The target is a bacterial HPt domain-containing protein.

Target sequence: MEERRFKVYVDSELSEIVPVFLSNRRKDIELISRALESEDFESIKRVGHMMKGSGGGYGFDFITDLGRKIEEAAGKRDEVRVRRYMEELLLFLDTVEVVYR

Starting nanobody sequence: DVQLVESGGGSVQAGGSLRLSCAASGRTSSIYETAWFRQAPGKEREFVVAILVKYGRASYADSVKGRFTISVDNAKDTVYLQMNSLKPEDTAVYYCAALSFDEERGKFRLYWGLGTQVTVSS

Structure prediction before any mutation:
Amino acid sequence: MEERRFKVYVDSELSEIVPVFLSNRRKDIELISRALESEDFESIKRVGHMMKGSGGGYGFDFITDLGRKIEEAAGKRDEVRVRRYMEELLLFLDTVEVVYR
Amino acid sequence: DVQLVESGGGSVQAGGSLRLSCAASGRTSSIYETAWFRQAPGKEREFVVAILVKYGRASYADSVKGRFTISVDNAKDTVYLQMNSLKPEDTAVYYCAALSFDEERGKFRLYWGLGTQVTVSS
Repeated sequence: MEERRFKVYVDSELSEIVPVFLSNRRKDIELISRALESEDFESIKRVGHMMKGSGGGYGFDFITDLGRKIEEAAGKRDEVRVRRYMEELLLFLDTVEVVYR
Repeated sequence: DVQLVESGGGSVQAGGSLRLSCAASGRTSSIYETAWFRQAPGKEREFVVAILVKYGRASYADSVKGRFTISVDNAKDTVYLQMNSLKPEDTAVYYCAALSFDEERGKFRLYWGLGTQVTVSS
């Protein structure tokens, strides 16, 4: 049985679209990884900005916070921090339990 | 509040094409994401495609990738779903849904249309 590290409470009205939202965050990780290889920090900054703007509406404050951190790190061209925050995002996505209420 | 009206459904033979429209009205500037879902008889409603309407970034279900294309006309507050190479398995009621920020409640709401029937005959 898998052990969940994060529990997030979400309005049950959103239950059909939350999986799509979370899947898109995995695509964000892929986009950032490619952008890092080409040193395209502007693209990373835009991804971080979008994550920051969307996470809170779904109840995913952790994603909002990571979006802000990624945006800030990309603005400083800080590859080490961007990779660290990407790893945090991946761990969150792999271990989050969504509880609808 | 946001209201959604689907159109463009109908009957087509396998291999054919249809174009669905989802026209939004009301507080359309608050729409963050529009999605298409579908429900075949006796099955649960399933995700088809979504688009972040202001960014134009789309996500497709694996079963429709390469055959379906979503697009946005922001001037008309309308989202389109071009469906090509249709299969009998695509037969379903197609629903438009919009994720929109409700400023009065301080949270996102998910609004649904009434659906449009797509029938693909073999």

All structures and binding outcomes described here are computed predictions, with no measurements behind them.

The first variant introduces Leu99Arg into CDR3 of the starting nanobody and is predicted to weaken binding greatly. Leu99 rests against the target's Tyr58, whereas the arginine variant cannot be placed reliably. A long, charged side chain probably suits this nonpolar contact poorly. The starting sequence remains the template, the best design so far, on which each variant is built and against which it is judged.

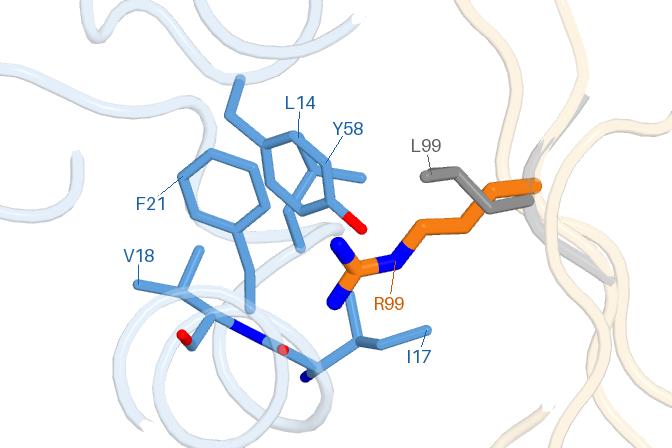
Leu99Arg is overlaid on the template's pose, with the old side chain gray, the new one orange, and target residues Leu14, Ile17, Val18, Phe21 and Tyr58 blue. In every panel, a dashed line is a polar contact in that particular model; the discussion ignores those that don't recur across predictions.

Pairing Tyr32Leu in CDR1 with Leu110Asp in CDR3 is computed to be highly unfavorable. In the template, Tyr32 touches the target's Ser54, while Leu110 lies against Ile17 and makes a backbone hydrogen bond to Glu13. No dependable binding geometry emerges for the variant. Aspartate may be unwelcome between a hydrophobic and an acidic residue, although neither edit is tested alone.

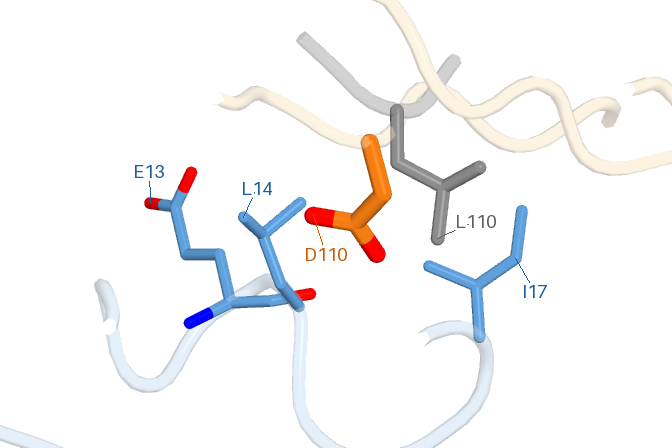
Leu110Asp is shown with target residues Glu13, Leu14 and Ile17.

With Tyr32His in CDR1 and Val53Ile in CDR2, the modelled interface improves. His32 keeps the contact with target Ser54, and neither valine nor isoleucine at 53 engages the target steadily. Binder Tyr55 and Arg57 gain contacts with target His49 and Met50, respectively. However, hydrogen bonds from Arg57 to target Asn24 and from Leu110 to target Glu13 disappear, and binder Lys65 approaches the target's like-charged Lys27. These mixed changes offer no clear explanation. Both edits enter the template.

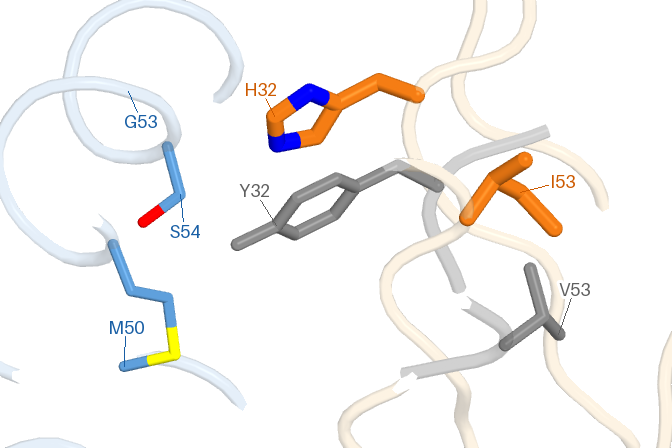
Tyr32His and Val53Ile appear with target residues Met50, Gly53 and Ser54.

Leu52Gly in CDR2 and Arg109Lys in CDR3 make predicted affinity fall sharply. Glycine gives up leucine's contact with target Met50. Lysine only grazes target Glu13 and Leu14, where arginine forms a salt bridge to Glu13, so charge alone seems insufficient to preserve that pairing. Binder His32 also leaves target Ser54.

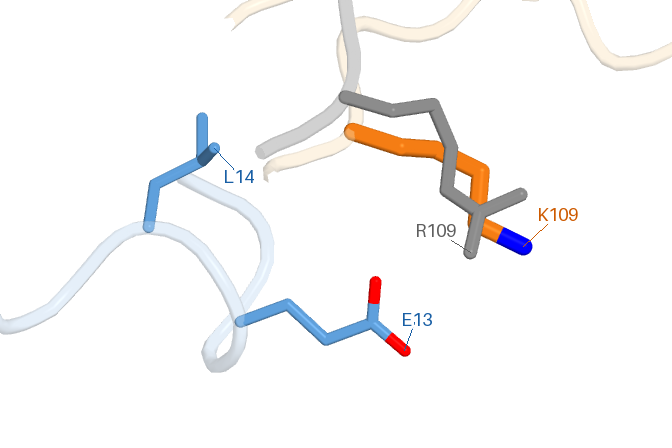
Arg109Lys is drawn beside target residues Glu13 and Leu14.

A variant combining Tyr55Leu, Arg57Ile and Ser59Tyr in CDR2 with Phe108Leu in CDR3 is predicted to weaken binding. Tyr59 trades serine's hydrogen bond with target Asn24 for broader packing and bonds to Arg25 and Asp28, and both new leucines still touch the target. Yet Ile57 cannot keep the salt bridge to Asp28, and packing against target His49, Ser54 and Glu16 is reduced. The gains apparently fail to cover these losses.

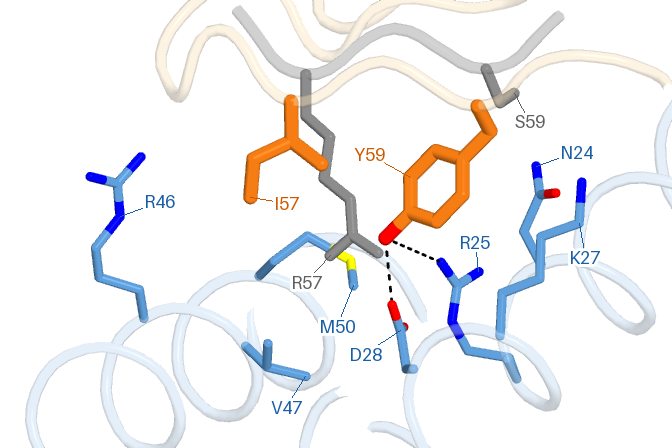
Ser59Tyr and Arg57Ile are shown with target residues including Asn24, Arg25, Lys27, Asp28 and Arg46.

When Ser59Val accompanies Arg109Lys, the modelled interface deteriorates severely. Valine touches target Asn24 and Lys27 but lacks the hydroxyl for serine's hydrogen bond. Lys109 again fails to bridge to target Glu13, and binder His32 and Leu110 lose contact with target Ser54 and Leu14, respectively. The recurrence casts suspicion on lysine without isolating it.

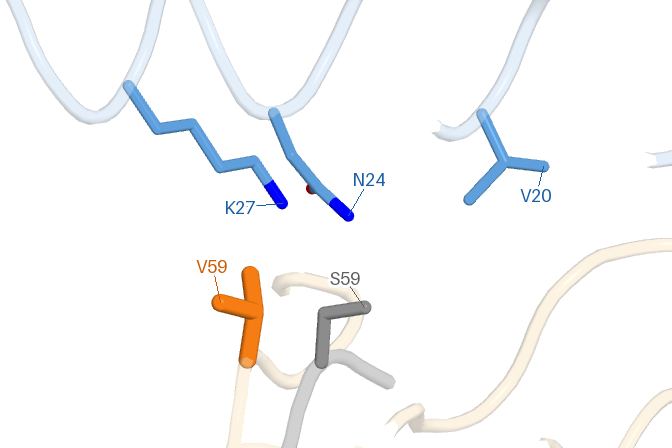
Ser59Val appears beside target residues Val20, Asn24 and Lys27.

The CDR3 edits Lys107Tyr and Arg109Asn are together computed to be strongly unfavorable. They remove the positive charges that pair with target Asp11 and Glu13, and the variant has no trustworthy pose. Lost attraction to this acidic patch is a plausible cause.

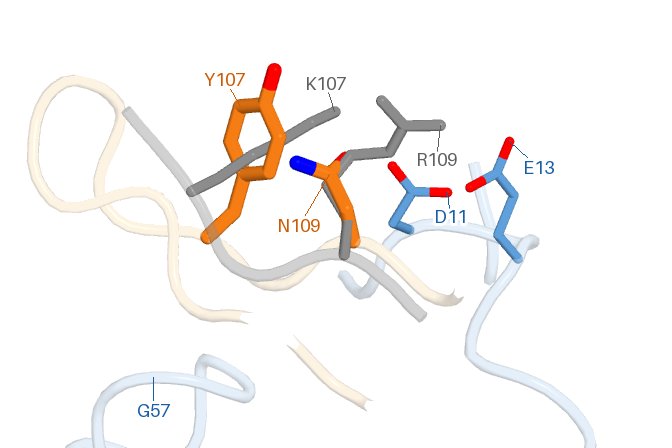
Lys107Tyr and Arg109Asn are drawn with target residues Asp11, Glu13 and Gly57.

With Lys107Tyr alone, predicted affinity falls, though less steeply. Tyrosine loses the salt bridge to target Asp11 and merely brushes Gly57, while binder His32 and Arg109 lose packing against target Ser54 and Glu13. Comparison with the preceding variant indicates that replacing Arg109 adds a cost of its own.

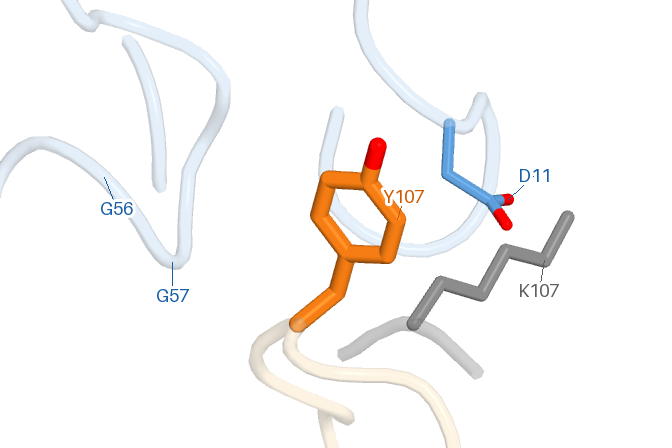
Lys107Tyr is shown near target residues Asp11, Gly56 and Gly57.

Arg57Glu with Arg109Leu is predicted to weaken binding substantially. Reversing the charge at 57 exchanges a salt bridge to target Asp28 for one to Arg46, retaining contact with Met50. Leu109 finds no substitute for its bridge to target Glu13, and binder Leu52 and Leu110 each lose nonpolar packing. Position 109 is the likelier culprit, though the charge reversal may contribute.

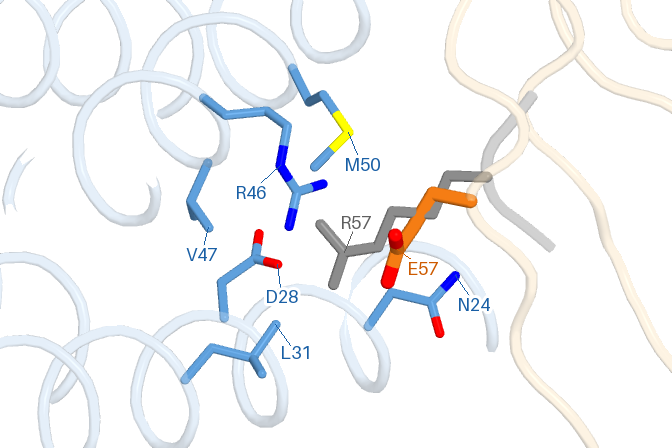
Arg57Glu appears among target residues including Asp28, Arg46 and Met50.

Ser100Asp, in CDR3, is predicted to strengthen binding. Neither side chain holds a steady target contact, but binder His32 gains a hydrogen bond to target Ser54. Binder Phe108 also gains packing against target Tyr58 and a backbone-to-backbone hydrogen bond with Gly57. Aspartate may act indirectly, favoring a loop shape that fits this surface. The bridge from Lys107 to target Asp11 is lost, suggesting that it is dispensable. Asp100 joins the template.

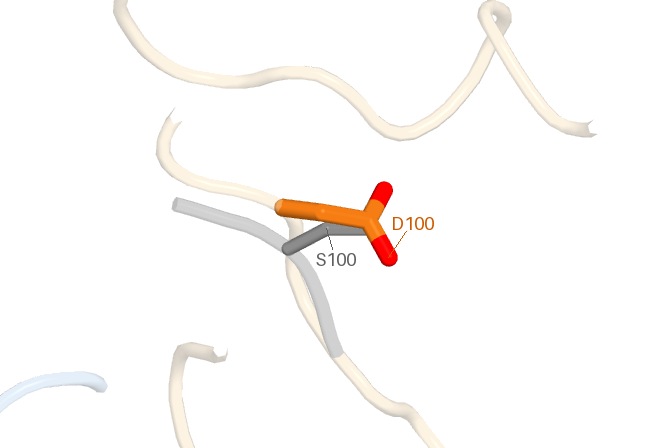
Ser100Asp is shown with no target residue near enough to draw.

The CDR1 edit Ser30Gly is computed to be unfavorable. Position 30 has no lasting target contact before or after, yet the interactions just gained by His32 and Phe108 vanish, while Lys107 recovers its bridge to target Asp11. Glycine's flexibility may unsettle the neighboring loops, and the restored bridge seems a poor exchange.

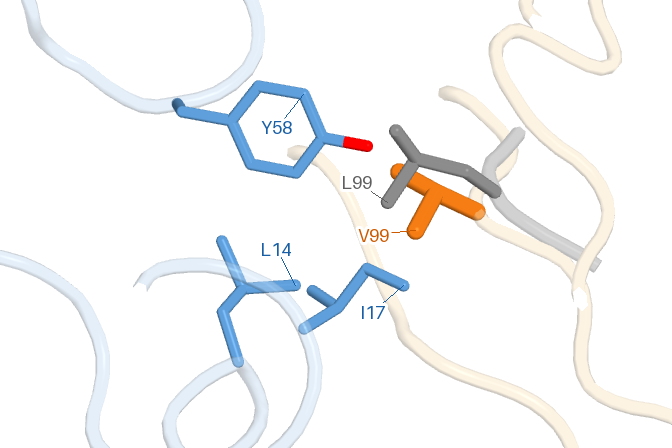
Ser30Gly is shown without target residues, none being close enough.

On shortening a CDR3 side chain with Leu99Val, the modelled interface deteriorates. Valine keeps contact with target Tyr58 and adds Ile17, and further packing appears elsewhere. However, the hydrogen bonds to target Ser54 and Gly57 break, and framework Phe37 leaves target Glu16. Well-placed polar bonds may matter more here than additional packing.

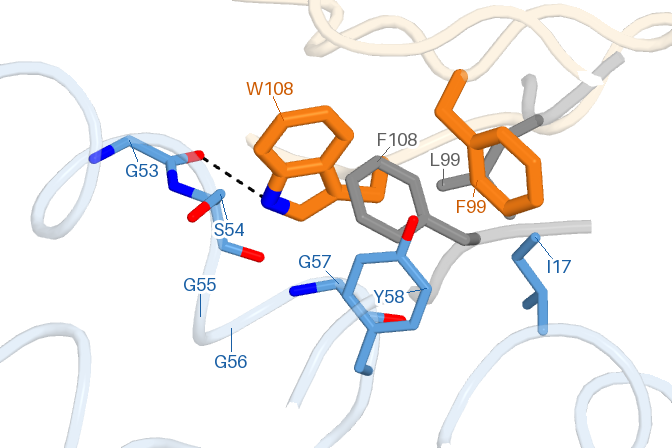
Leu99Val is drawn with target residues Leu14, Ile17 and Tyr58.

Making Leu99Phe, Phe108Trp, Arg109Ser and Leu110Ile together brings a large fall in predicted affinity. The original CDR3 residues cover target Leu14, Ile17, Gly57 and Tyr58 and supply the bridge to Glu13. The variant yields no reliable complex, so crowding by larger rings and loss of charge remain possibilities that cannot be separated.

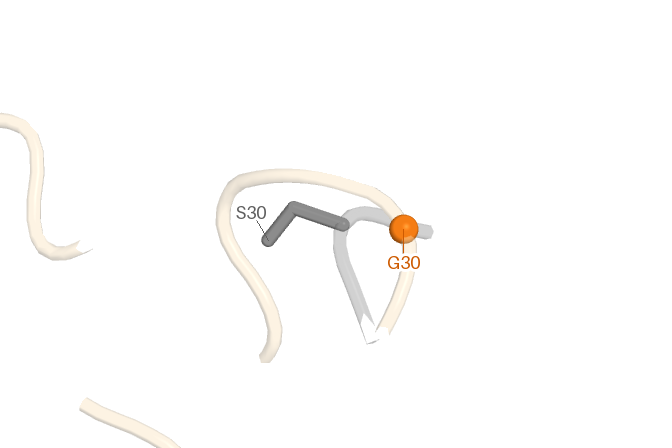
Phe108Trp and Leu99Phe appear with target Ile17 and the stretch from Gly53 to Tyr58.

Leu52Arg, in CDR2, is predicted to weaken binding greatly. Arginine still reaches target Met50, and binder Tyr55 gains a hydrogen bond to target His49, but binder His32 loses both its packing and its bond to target Ser54. A bulky charged group beside methionine probably disturbs this adjoining contact.

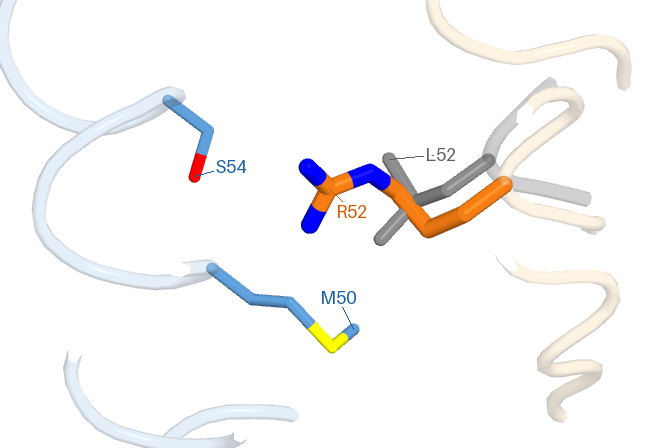
Leu52Arg is shown beside target residues Met50 and Ser54.

With Ala58Thr in CDR2 and Leu99Val, Glu104Ala and Gly106Lys in CDR3, predicted affinity rises. Binder positions 58 and 104 have no steady target contact, Val99 only skims target Ile17 and Tyr58, and Lys106 grazes target Gly56 and Gly57 much as glycine does. The contacts do not explain the gain. Because Leu99Val alone is unfavorable, its companions presumably compensate, perhaps by making CDR3 more positive near the target's acidic patch. All four edits pass into the template.

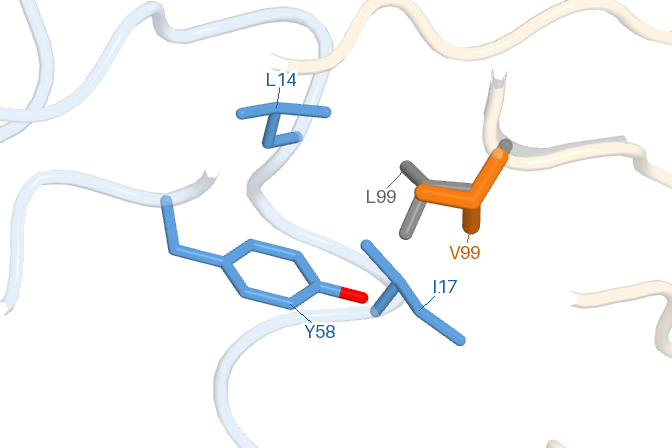
Leu99Val appears beside target residues Leu14, Ile17 and Tyr58.

Leu52Ala combined with Val99Met is computed to be unfavorable. Methionine makes fuller contact with target Ile17 and Tyr58, but alanine no longer holds target Met50. Binder His32 loses its hydrogen bond, and Arg109 and Leu110 lose packing against target Glu13 and Ile17. Either edit could be responsible.

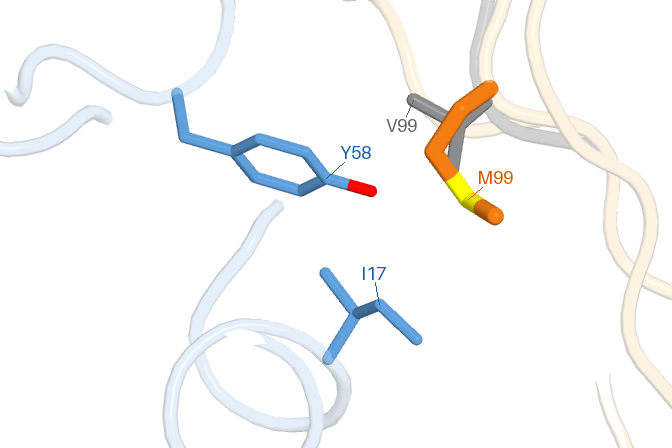
Val99Met is drawn with target residues Ile17 and Tyr58.

The best design overall carries Tyr32His, Val53Ile, Ala58Thr, Leu99Val, Ser100Asp, Glu104Ala and Gly106Lys. Its interface is modelled with confidence, and it is predicted to bind far better than the starting nanobody.

Final sequence: DVQLVESGGGSVQAGGSLRLSCAASGRTSSIHETAWFRQAPGKEREFVVAILIKYGRTSYADSVKGRFTISVDNAKDTVYLQMNSLKPEDTAVYYCAAVDFDEARKKFRLYWGLGTQVTVSS

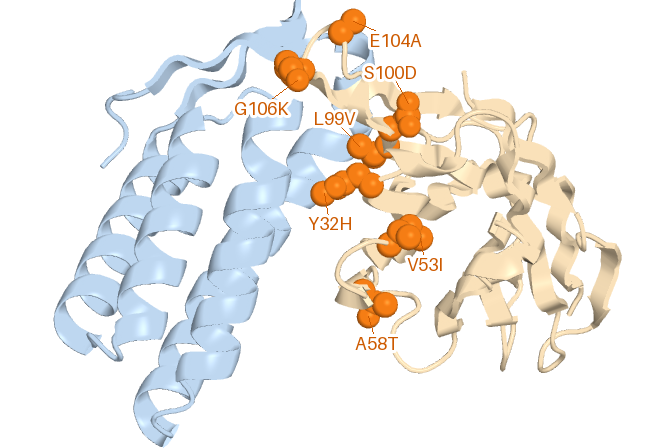
The whole final complex shows the target in pale blue and the binder in pale orange, with side chains that differ from the start as orange spheres.

Against this target, the predictions favor a CDR3 that combines charge with moderate hydrophobic bulk. Arg109 pairs with target Glu13, Leu110 covers target Leu14 and Ile17, and Phe108 lies against target Gly57 and Tyr58. Binder position 99 takes leucine or, in a suitable context, valine. In the other loops, the favored arrangement has His32 hydrogen bonding to target Ser54, Leu52 and Tyr55 covering target Met50, Arg57 pairing with target Asp28, and Ser59 bonding to target Asn24. Binder Glu33 bonds to target Tyr58, and framework Phe37, Arg45, Phe47 and Trp112 meet the target helix around Glu16 and Val20, although no edit tests them.

The predictions argue against arginine at binder positions 52 or 99, glycine at 30 and tyrosine at 107, and against every tested combination that shrinks Leu52 or replaces Arg109. They favor aspartate at 100, outside the direct contacts, and preserving the hydrogen bonds to target Ser54 and Gly57 over simply adding more packing.